The target was a DUF2442 domain-containing protein from Bacteria, and the binder was a minibinder.

Target sequence: MGILAAAADERVADVRFDEDRLIVDLMDGRTIAVPLAWYPRLFEATPAQRAHWEKIGAGYGIHWPDIDEDLSTEGLLRGAPAPRVKAA
Starting binder sequence: SPDDLSDEEKEKIYKKEFDKQAKKYRKKIKKDFGEDEAKKFDKVAKEVKIKVIGDAVYLFLTKGFSVADVLEFIRLMAKLAYKNFAALVRKRNQ

Predicted starting complex, target first:
């Protein structure tokens, strides 16, 4: 049953930030919000560095060239933070 | 066109691309961290390969993605496996 889209489509549509979260809109209309603290390079990045992103992996990934950070929509949906630094 | 190949031929192309990426990243790990860590990466890459190729064959073929798109997906997932592994090694060596 396609409410907004005919089928799931986990490709990135947009990337946004609020005070403490990374927000990713998917092509199928879902929105994923995760804590920035899960991604230390993004957490420490300037607003300009955060805004400078590009789609990769046929839209299934996001790359931030200024900080060499990469995320997949699969990882975001699974709830996979950046490799542990010490939090858990 | 590679999109007109059989499913079996496409899967071979996908596996070959993953192996190419894994070999590239293994060389970087060996150079940066030594052979013992590169051997550990081989085990990680083997597990990641199974999942990634399964996703590539199942999800993308049923959704009509081109071979080129699936190759880009494979390159992304291999890169993420490498970056995750390298980050954990650096943390352990701190």
């Amino acid at each position: 049953m396609g409410i907004l889209a005919a089928a799931a489509d986990e490709r990135v549509a947009d990337v946004r930030f609020d005070e403490d979260r990374l927000i990713v809109d998917l092509m199928d209309g879902r929105t994923i919000a995760v804590p920035l603290a899960w991604y230390p390079r993004l957490f420490e990045a300037t607003p300009a560095q955060r805004a400078h992103w590009e789609k990769i992996g046929a839209g299934y990934g996001i790359h931030w060239p200024d900080i060499d950070e990469d995320l997949s929509t699969e990882g975001l949906l699974r709830g996979a933070p950046a490799p542990r630094v010490k939090a858990a | 066109s590679p999109d007109d190949l059989s499913d079996e031929e496409k899967e071979k192309i996908y596996k070959k691309e993953f192996d190419k990426q894994a070999k590239k990243y293994r060389k970087k790990i060996k150079k940066d961290f030594g052979e013992d860590e590169a051997k550990k990466f081989d085990k990680v890459a083997k597990e990641v390969k199974i999942k990634v190729i399964g996703d590539a064959v199942y999800l993308f073929l049923t959704k009509g993605f081109s071979v080129a798109d699936v190759l880009e997906f494979i390159r992304l997932m291999a890169k993420l496996a490498y970056k995750n592994f390298a980050a954990l090694v650096r943390k352990r060596n701190q």

Every structure and every binding effect described here was computed from models, not measured, and should be read as a prediction.

The first variant changed phenylalanine 73 to serine, in the binder's third helix. This swap was expected to reduce affinity by a large margin, so the starting design stayed as the baseline. In that design, the Phe73 ring packed against the target's Tyr60. With serine there, the modelling no longer settled on a reliable placement of the binder, so no new contacts can be read with any trust. A likely reason is that serine, small and polar, could not replace the aromatic surface that had rested on Tyr60.

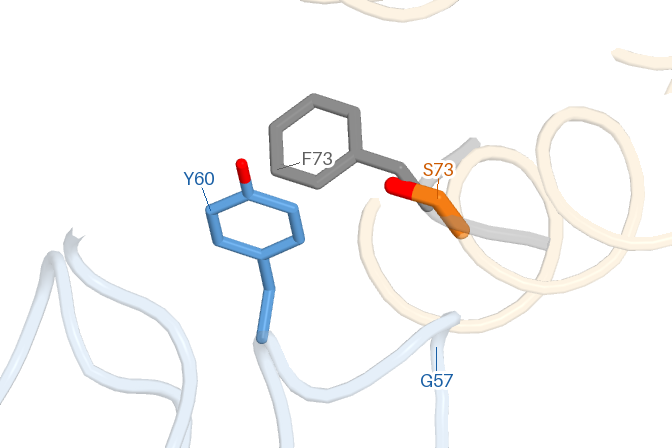
Close-up of phenylalanine 73 to serine, with the old side chain in gray, the new one in orange and the target's Gly57 and Tyr60 in blue. Throughout, dashed lines are the polar contacts of just the one model drawn; only those that persist from model to model count as bonds in the text.

The next variant swapped glutamate 72 to lysine, one position earlier in the same helix. It was expected to reduce affinity, though not drastically, and the baseline was unchanged. Glu72 had lain against the target's Gly57, and Lys72 still did. The binder as a whole moved somewhat in the model: its Phe65 picked up the target's Ala58, while its Lys91 lost contact with the target's Val85. The swap reversed the charge at this position, but the local contacts did not show why that should cost affinity.

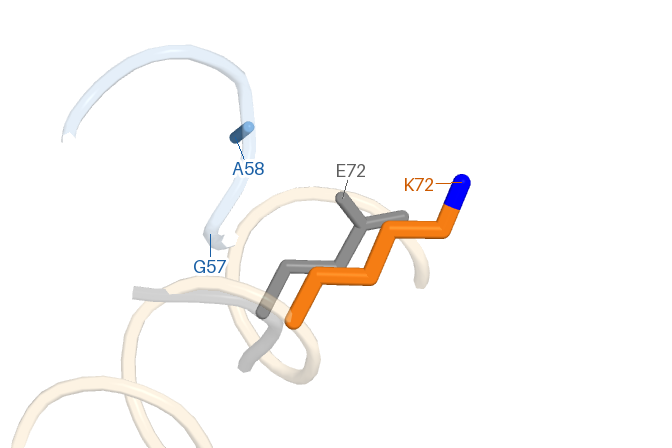
Close-up of glutamate 72 to lysine, with the target's Gly57 and Ala58.

Lysine 79 to glutamate came next, further along helix 3. This variant was expected to reduce affinity greatly and was not carried forward. In the baseline, Lys79 packed on the target's Asp70 and formed a salt bridge with it. The glutamate version gave no dependable placement, so its contacts are unknown. The probable problem was charge: the swap replaced a partner for Asp70 with a second acid, turning attraction into repulsion.

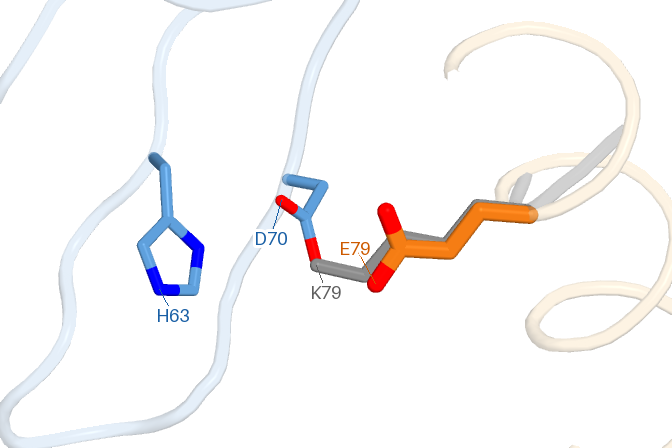
Close-up of lysine 79 to glutamate, with the variant laid onto the earlier design's pose and the target's His63 and Asp70 drawn.

Position 73 was then revisited with phenylalanine 73 to asparagine. Again the swap was expected to reduce affinity by a large margin, and the baseline kept its phenylalanine. The contact at stake was the same, the aromatic packing on the target's Tyr60, and once more the model could not place the binder reliably. Asparagine is larger than serine but still polar and without a ring, so the result fits the idea that this site relied on a broad, apolar side chain.

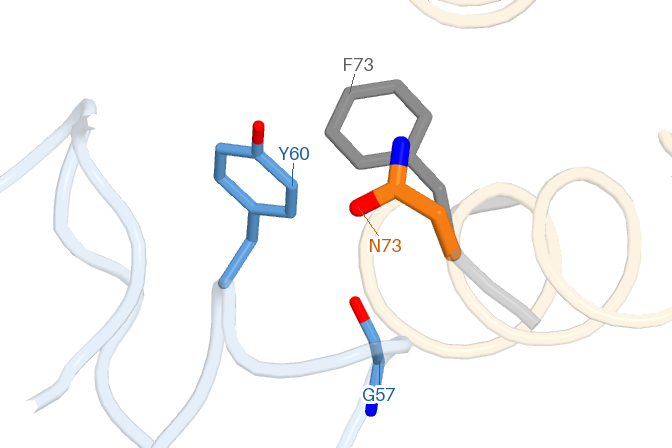
Close-up of phenylalanine 73 to asparagine, with the target's Gly57 and Tyr60.

Leucine 76 to arginine followed, in the middle of helix 3. The variant was expected to reduce affinity severely, and the baseline stood. Leu76 had been in contact with the target's Ile56, Gly57, Tyr60 and Gly61, a largely apolar patch. With arginine, the binding pose became too uncertain to interpret. It seems likely that a long, charged side chain was poorly suited to a place where leucine had been surrounded by carbon-rich surface.

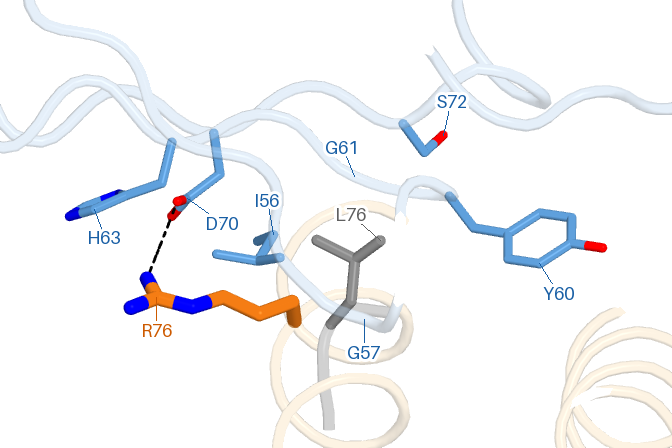
Close-up of leucine 76 to arginine, with the target's Ile56, Gly57, Tyr60, Gly61, His63, Asp70 and Ser72.

The next variant moved to helix 2, with phenylalanine 60 to glutamate in the binder. It too was expected to reduce affinity by a large margin, and it was dropped. Unlike the positions above, Phe60 had made no lasting contact with the target, so there was no interface interaction to lose. The glutamate variant could not be placed with confidence either. The contacts therefore do not explain the result; trading an apolar ring for a charge may have disturbed the binder itself, but that remains a guess.

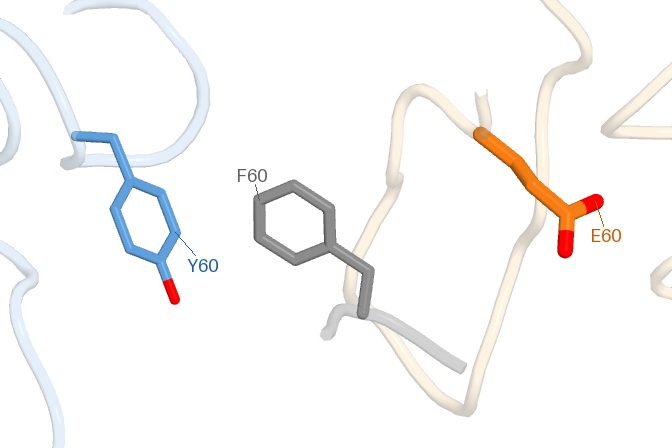
Close-up of the binder's phenylalanine 60 to glutamate, with the variant laid onto the earlier design's pose and the target's Tyr60 drawn.

Glutamate 72 to glycine tested the same site as the earlier lysine. This swap was expected to reduce affinity, and the baseline again held. Glycine has no side chain to speak of, and only a marginal touch on the target's Gly57 was left. Nearby, Phe65 reached the target's Ala58 and Phe73 reached Gly57, but Lys63 lost its hydrogen bond to the backbone of Ala8, Asp69 lost Ala58, and Leu76 lost Tyr60. Glycine also tends to loosen helices, which may have contributed to this rearrangement.

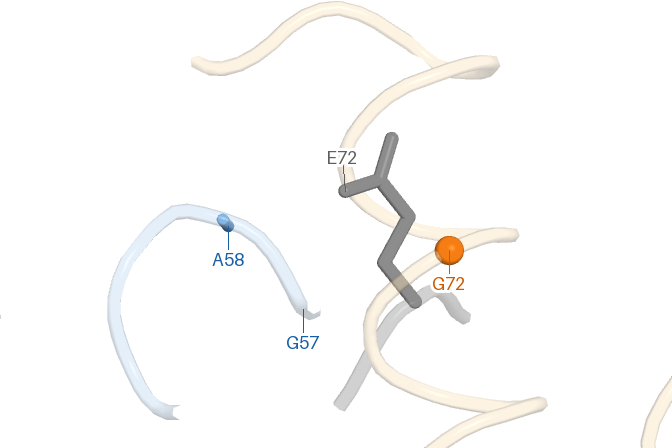
Close-up of glutamate 72 to glycine, with the target's Gly57 and Ala58.

Attention then shifted to the far end of helix 3, with lysine 91 to isoleucine. The variant was expected to enhance affinity by a large margin, and it became the new baseline. Lys91 had packed on the target's Arg84 and Val85. Ile91 kept both of those contacts and added Pro83. An apolar side chain probably suited the proline and valine better than a charged one did, and nothing else in the interface was seen to change.

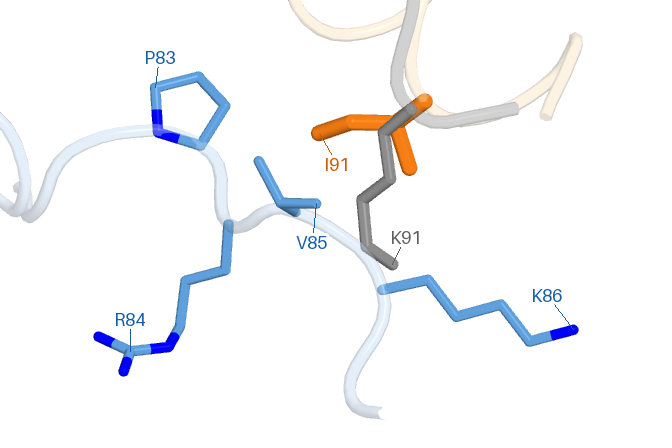
Close-up of lysine 91 to isoleucine, with the target's Pro83, Arg84, Val85 and Lys86.

Working from the Ile91 design, the next variant swapped methionine 77 to arginine, also in helix 3. It was expected to enhance affinity, by a plain rather than a large step, and it was carried forward. Met77 had only grazed the target's Ser72 and Glu74. Arg77 packed properly on Glu74. The likely benefit was that arginine set a positive charge beside an acidic residue, although the model showed packing there and not a defined salt bridge.

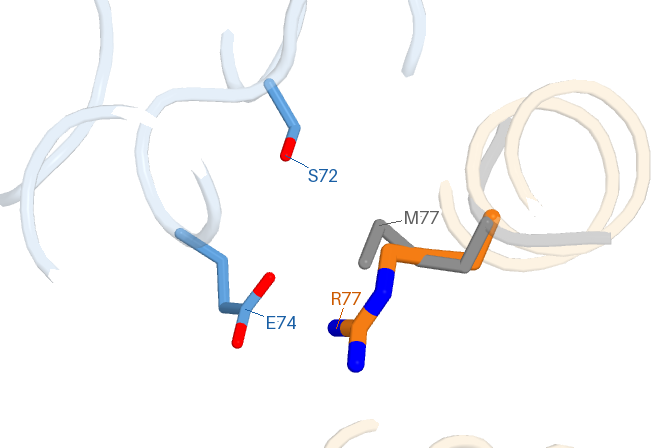
Close-up of methionine 77 to arginine, with the target's Ser72 and Glu74.

With Ile91 and Arg77 both in place, phenylalanine 65 to tyrosine was tried in the loop before helix 3. It was expected to leave affinity about the same, so the baseline kept phenylalanine. Phe65 had packed on the target's Arg11 and Tyr60. Tyr65 kept that packing and added hydrogen bonds to both residues. Those extra bonds brought no clear predicted gain, a reminder that a longer list of contacts need not mean tighter binding.

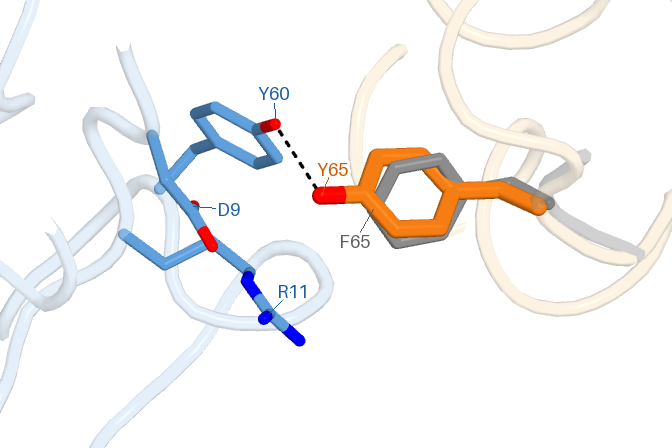
Close-up of phenylalanine 65 to tyrosine, with the target's Asp9, Arg11 and Tyr60.

Lysine 79 to alanine returned to the site where glutamate had been tried. The variant was expected to reduce affinity greatly and was set aside. Alanine carries no charge and is too short to replace lysine's reach, and the model showed it making no lasting contact with the target. The packing and salt bridge with Asp70 were gone, and the neighbouring Lys83 also lost its hydrogen bond to the backbone of Asp68. Because this swap removed the positive charge without adding a negative one, it suggests that lysine's own contribution mattered here, not just the avoidance of an acid.

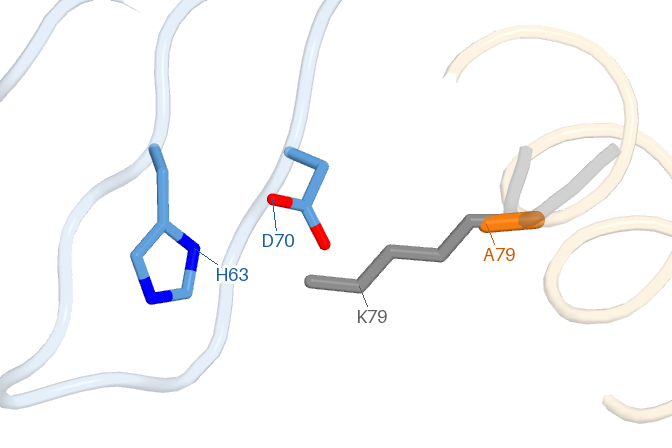
Close-up of lysine 79 to alanine, with the target's His63 and Asp70.

Leucine 76 to glutamate then put the opposite charge where arginine had been tested. It was likewise expected to reduce affinity by a large margin, and leucine remained in the baseline. The modelling again failed to give a trustworthy pose, leaving the fate of the contacts with Ile56, Gly57, Tyr60 and Gly61 unknown. Since both a positive and a negative side chain fared badly, the difficulty was probably charge in an apolar setting, whatever its sign.

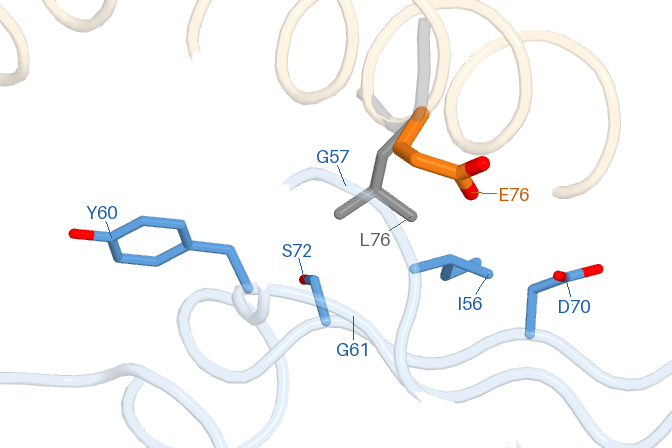
Close-up of leucine 76 to glutamate, with the variant laid onto the earlier design's pose and the target's Ile56, Gly57, Tyr60, Gly61, Asp70 and Ser72 drawn.

Leucine 76 to phenylalanine kept the site apolar but made the side chain larger. This swap was expected to make little difference to affinity, and the baseline did not change. Phe76 still packed on the target's Ile56, Gly57 and Gly61, and it exchanged Tyr60 for Ser72. Elsewhere, Asp69 lost its contact with Ala58 and Leu80 lost Ser72. The site evidently tolerated an apolar ring in the model, with new contacts perhaps offsetting those that were lost.

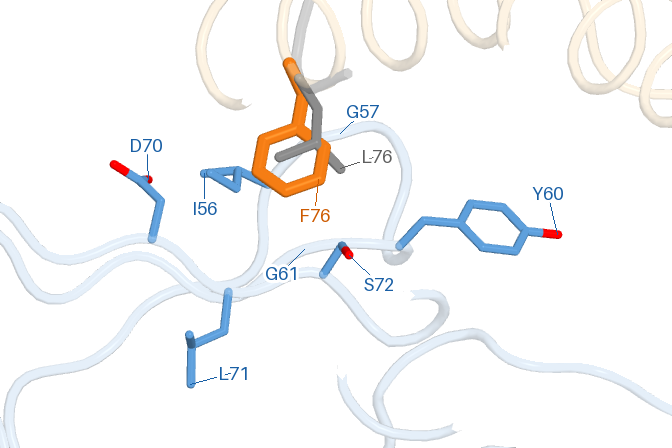
Close-up of leucine 76 to phenylalanine, with the target's Ile56, Gly57, Tyr60, Gly61, Asp70, Leu71 and Ser72.

Back in the loop, the next variant changed phenylalanine 65 to tryptophan. It was expected to reduce affinity, and phenylalanine was retained. The larger ring system kept contact with the target's Arg11 and Tyr60 and also reached Ala58. On contacts alone it looked at least as good as the baseline, so they do not account for the loss. Tryptophan's bulk may have carried a cost that the contact list does not reveal.

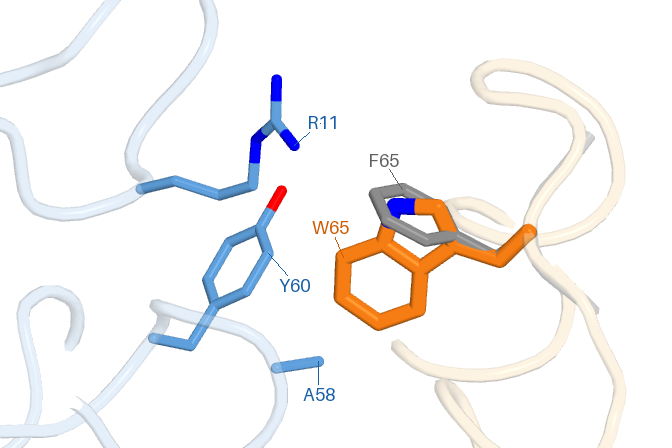
Close-up of phenylalanine 65 to tryptophan, with the target's Arg11, Ala58 and Tyr60.

Leucine 80 to glutamine followed, in helix 3. The variant was expected to reduce affinity by a large margin and went no further. Leu80 had packed on the target's Asp70 and Ser72. Gln80 packed on Leu71 and Ser72 and formed a hydrogen bond to the backbone of Asp70. Around it, Leu76 gained Ser72, Lys83 traded its salt bridge with Asp68 for one with Glu69 and shifted its backbone hydrogen bond from Asp68 to Asp70, and Lys63 lost its bond to the backbone of Ala8. The new polar contact apparently did not repay the loss of an apolar side chain.

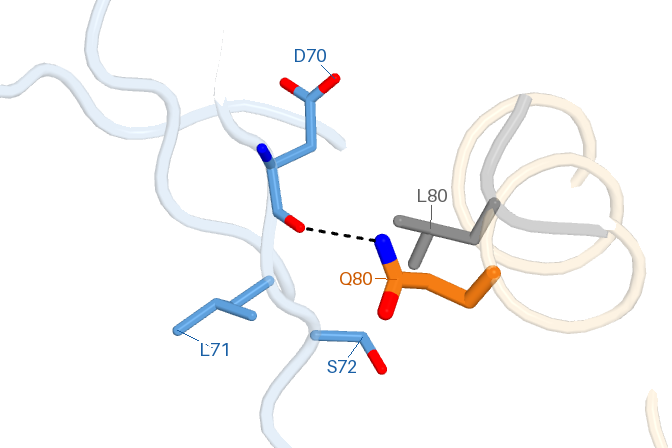
Close-up of leucine 80 to glutamine, with the target's Asp70, Leu71 and Ser72.

Leucine 76 to tyrosine differed from the phenylalanine version by a single hydroxyl group. Even so, it was expected to reduce affinity greatly, and the baseline kept leucine. Tyr76 packed on the target's Ile56, Gly57, Gly61, Asp70 and Ser72, and formed hydrogen bonds to the backbone of Leu71 and Ser72. Phe65 gained Ala58, while Asp69 lost it. The contacts do not explain so poor a result; the loss of Tyr60 cannot be the whole story, because phenylalanine lost it too. The added polarity is the obvious suspect, but no more than that.

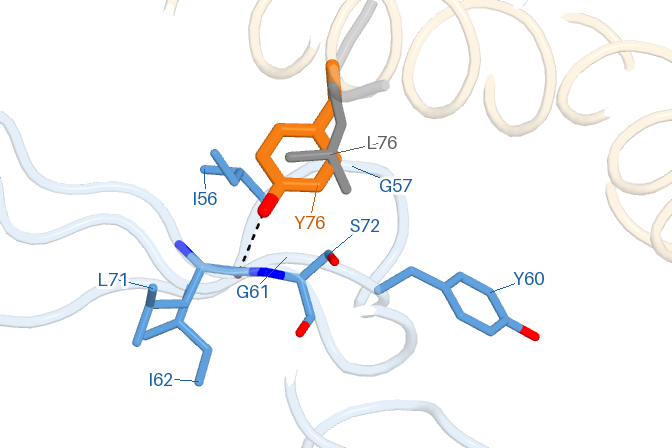
Close-up of leucine 76 to tyrosine, with the target's Ile56, Gly57, Tyr60, Gly61, Ile62, Leu71 and Ser72.

Aspartate 69 to phenylalanine was tried near the start of helix 3. This swap was expected to reduce affinity by a large margin, and aspartate stayed. Asp69 had packed on the target's Ala58. With phenylalanine, the model offered no pose firm enough to interpret. The new side chain was much larger as well as uncharged, and its size may have been hard to fit beside Ala58, though this one variant cannot separate the two effects.

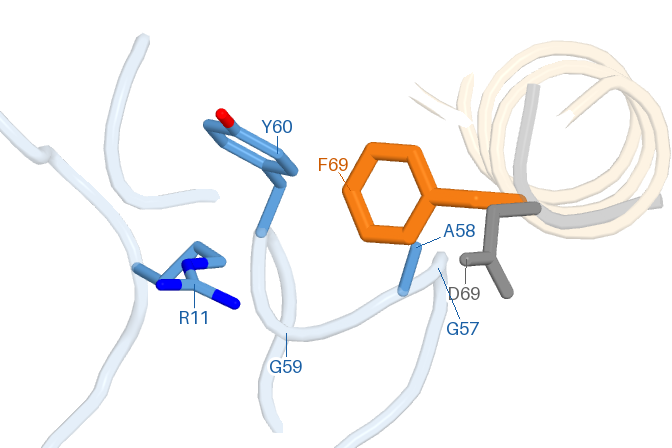
Close-up of aspartate 69 to phenylalanine, with the variant laid onto the earlier design's pose and the target's Arg11, Gly57, Ala58, Gly59 and Tyr60 drawn.

Glutamine 94 to leucine altered the binder's last residue, in the tail after helix 3. Affinity was expected to stay about the same, and glutamine was kept. Neither side chain held a lasting contact with the target, which fits the lack of any clear effect.

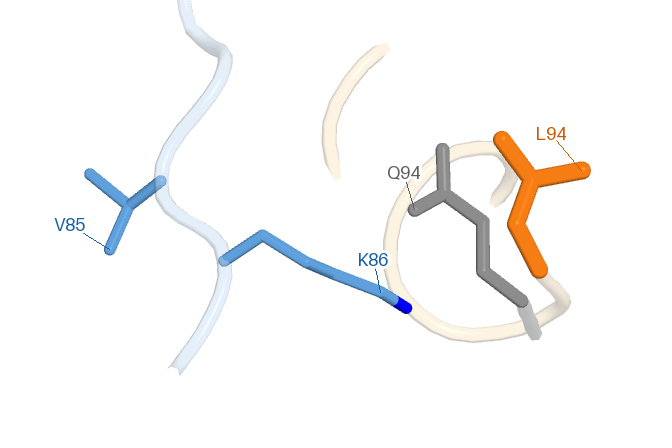
Close-up of glutamine 94 to leucine, with the target's Val85 and Lys86.

The last variant took phenylalanine 65 to leucine, at the loop site already tested with tyrosine and tryptophan. It was expected to enhance affinity, again by a plain step, and it joined Ile91 and Arg77 in the baseline. Leu65 had less contact than Phe65: it only brushed the target's Tyr60 and no longer packed on Arg11. The contacts therefore do not explain the gain. Leucine is smaller than any of the rings tried here, which may have suited the loop, but that is a tentative reading.

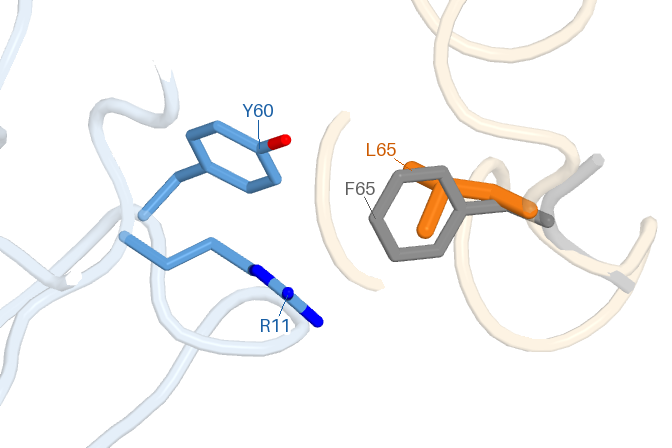
Close-up of phenylalanine 65 to leucine, with the target's Arg11 and Tyr60.

The overall best was this last variant, combining isoleucine 91, arginine 77 and leucine 65. It was expected to bind with far higher affinity than the starting design.

Final binder sequence: SPDDLSDEEKEKIYKKEFDKQAKKYRKKIKKDFGEDEAKKFDKVAKEVKIKVIGDAVYLFLTKGLSVADVLEFIRLRAKLAYKNFAALVRIRNQ

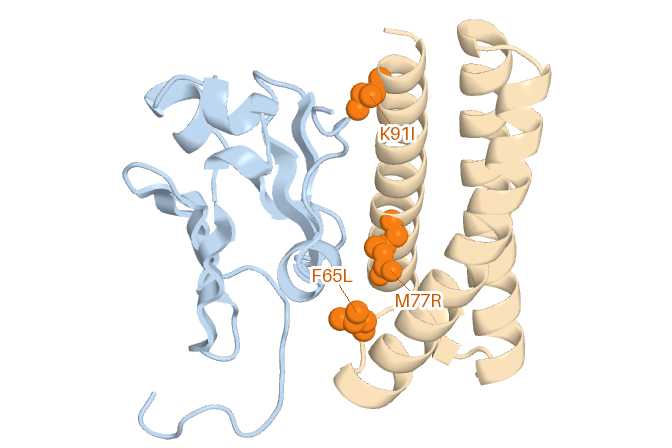
The whole final complex, with the target in pale blue, the binder in pale orange and the side chains that differ from the start shown as orange spheres.

For this target, the predictions favored a binder whose third helix carries most of the interface. Its centre wants apolar side chains: phenylalanine at 73 against Tyr60, leucine at 76 across Ile56, Gly57, Tyr60 and Gly61, and leucine at 80 beside Asp70 and Ser72. Phenylalanine was also tolerated at 76, but arginine, glutamate and tyrosine were not, and polar replacements at 73 and 80 were strongly disfavored.

Around that centre, charge should answer the target's acids. Lysine at 79 is worth keeping opposite Asp70, since both alanine and glutamate were predicted to be costly, and arginine at 77 suits Glu74. At the helix's far end, isoleucine at 91 is favored over lysine against Pro83, Arg84 and Val85. Glutamate at 72 did better than lysine or glycine, and aspartate at 69 better than phenylalanine, though the reasons are less certain.

In the loop, leucine at 65 was preferred to phenylalanine, tyrosine or tryptophan, even though it touched the target least. Phenylalanine at 60 also deserves caution: it lacked a lasting contact, yet glutamate there was predicted to be very damaging. Above all, the predictions advise against placing charge in the apolar centre, removing the positive partner of Asp70, or judging a swap by its added contacts alone.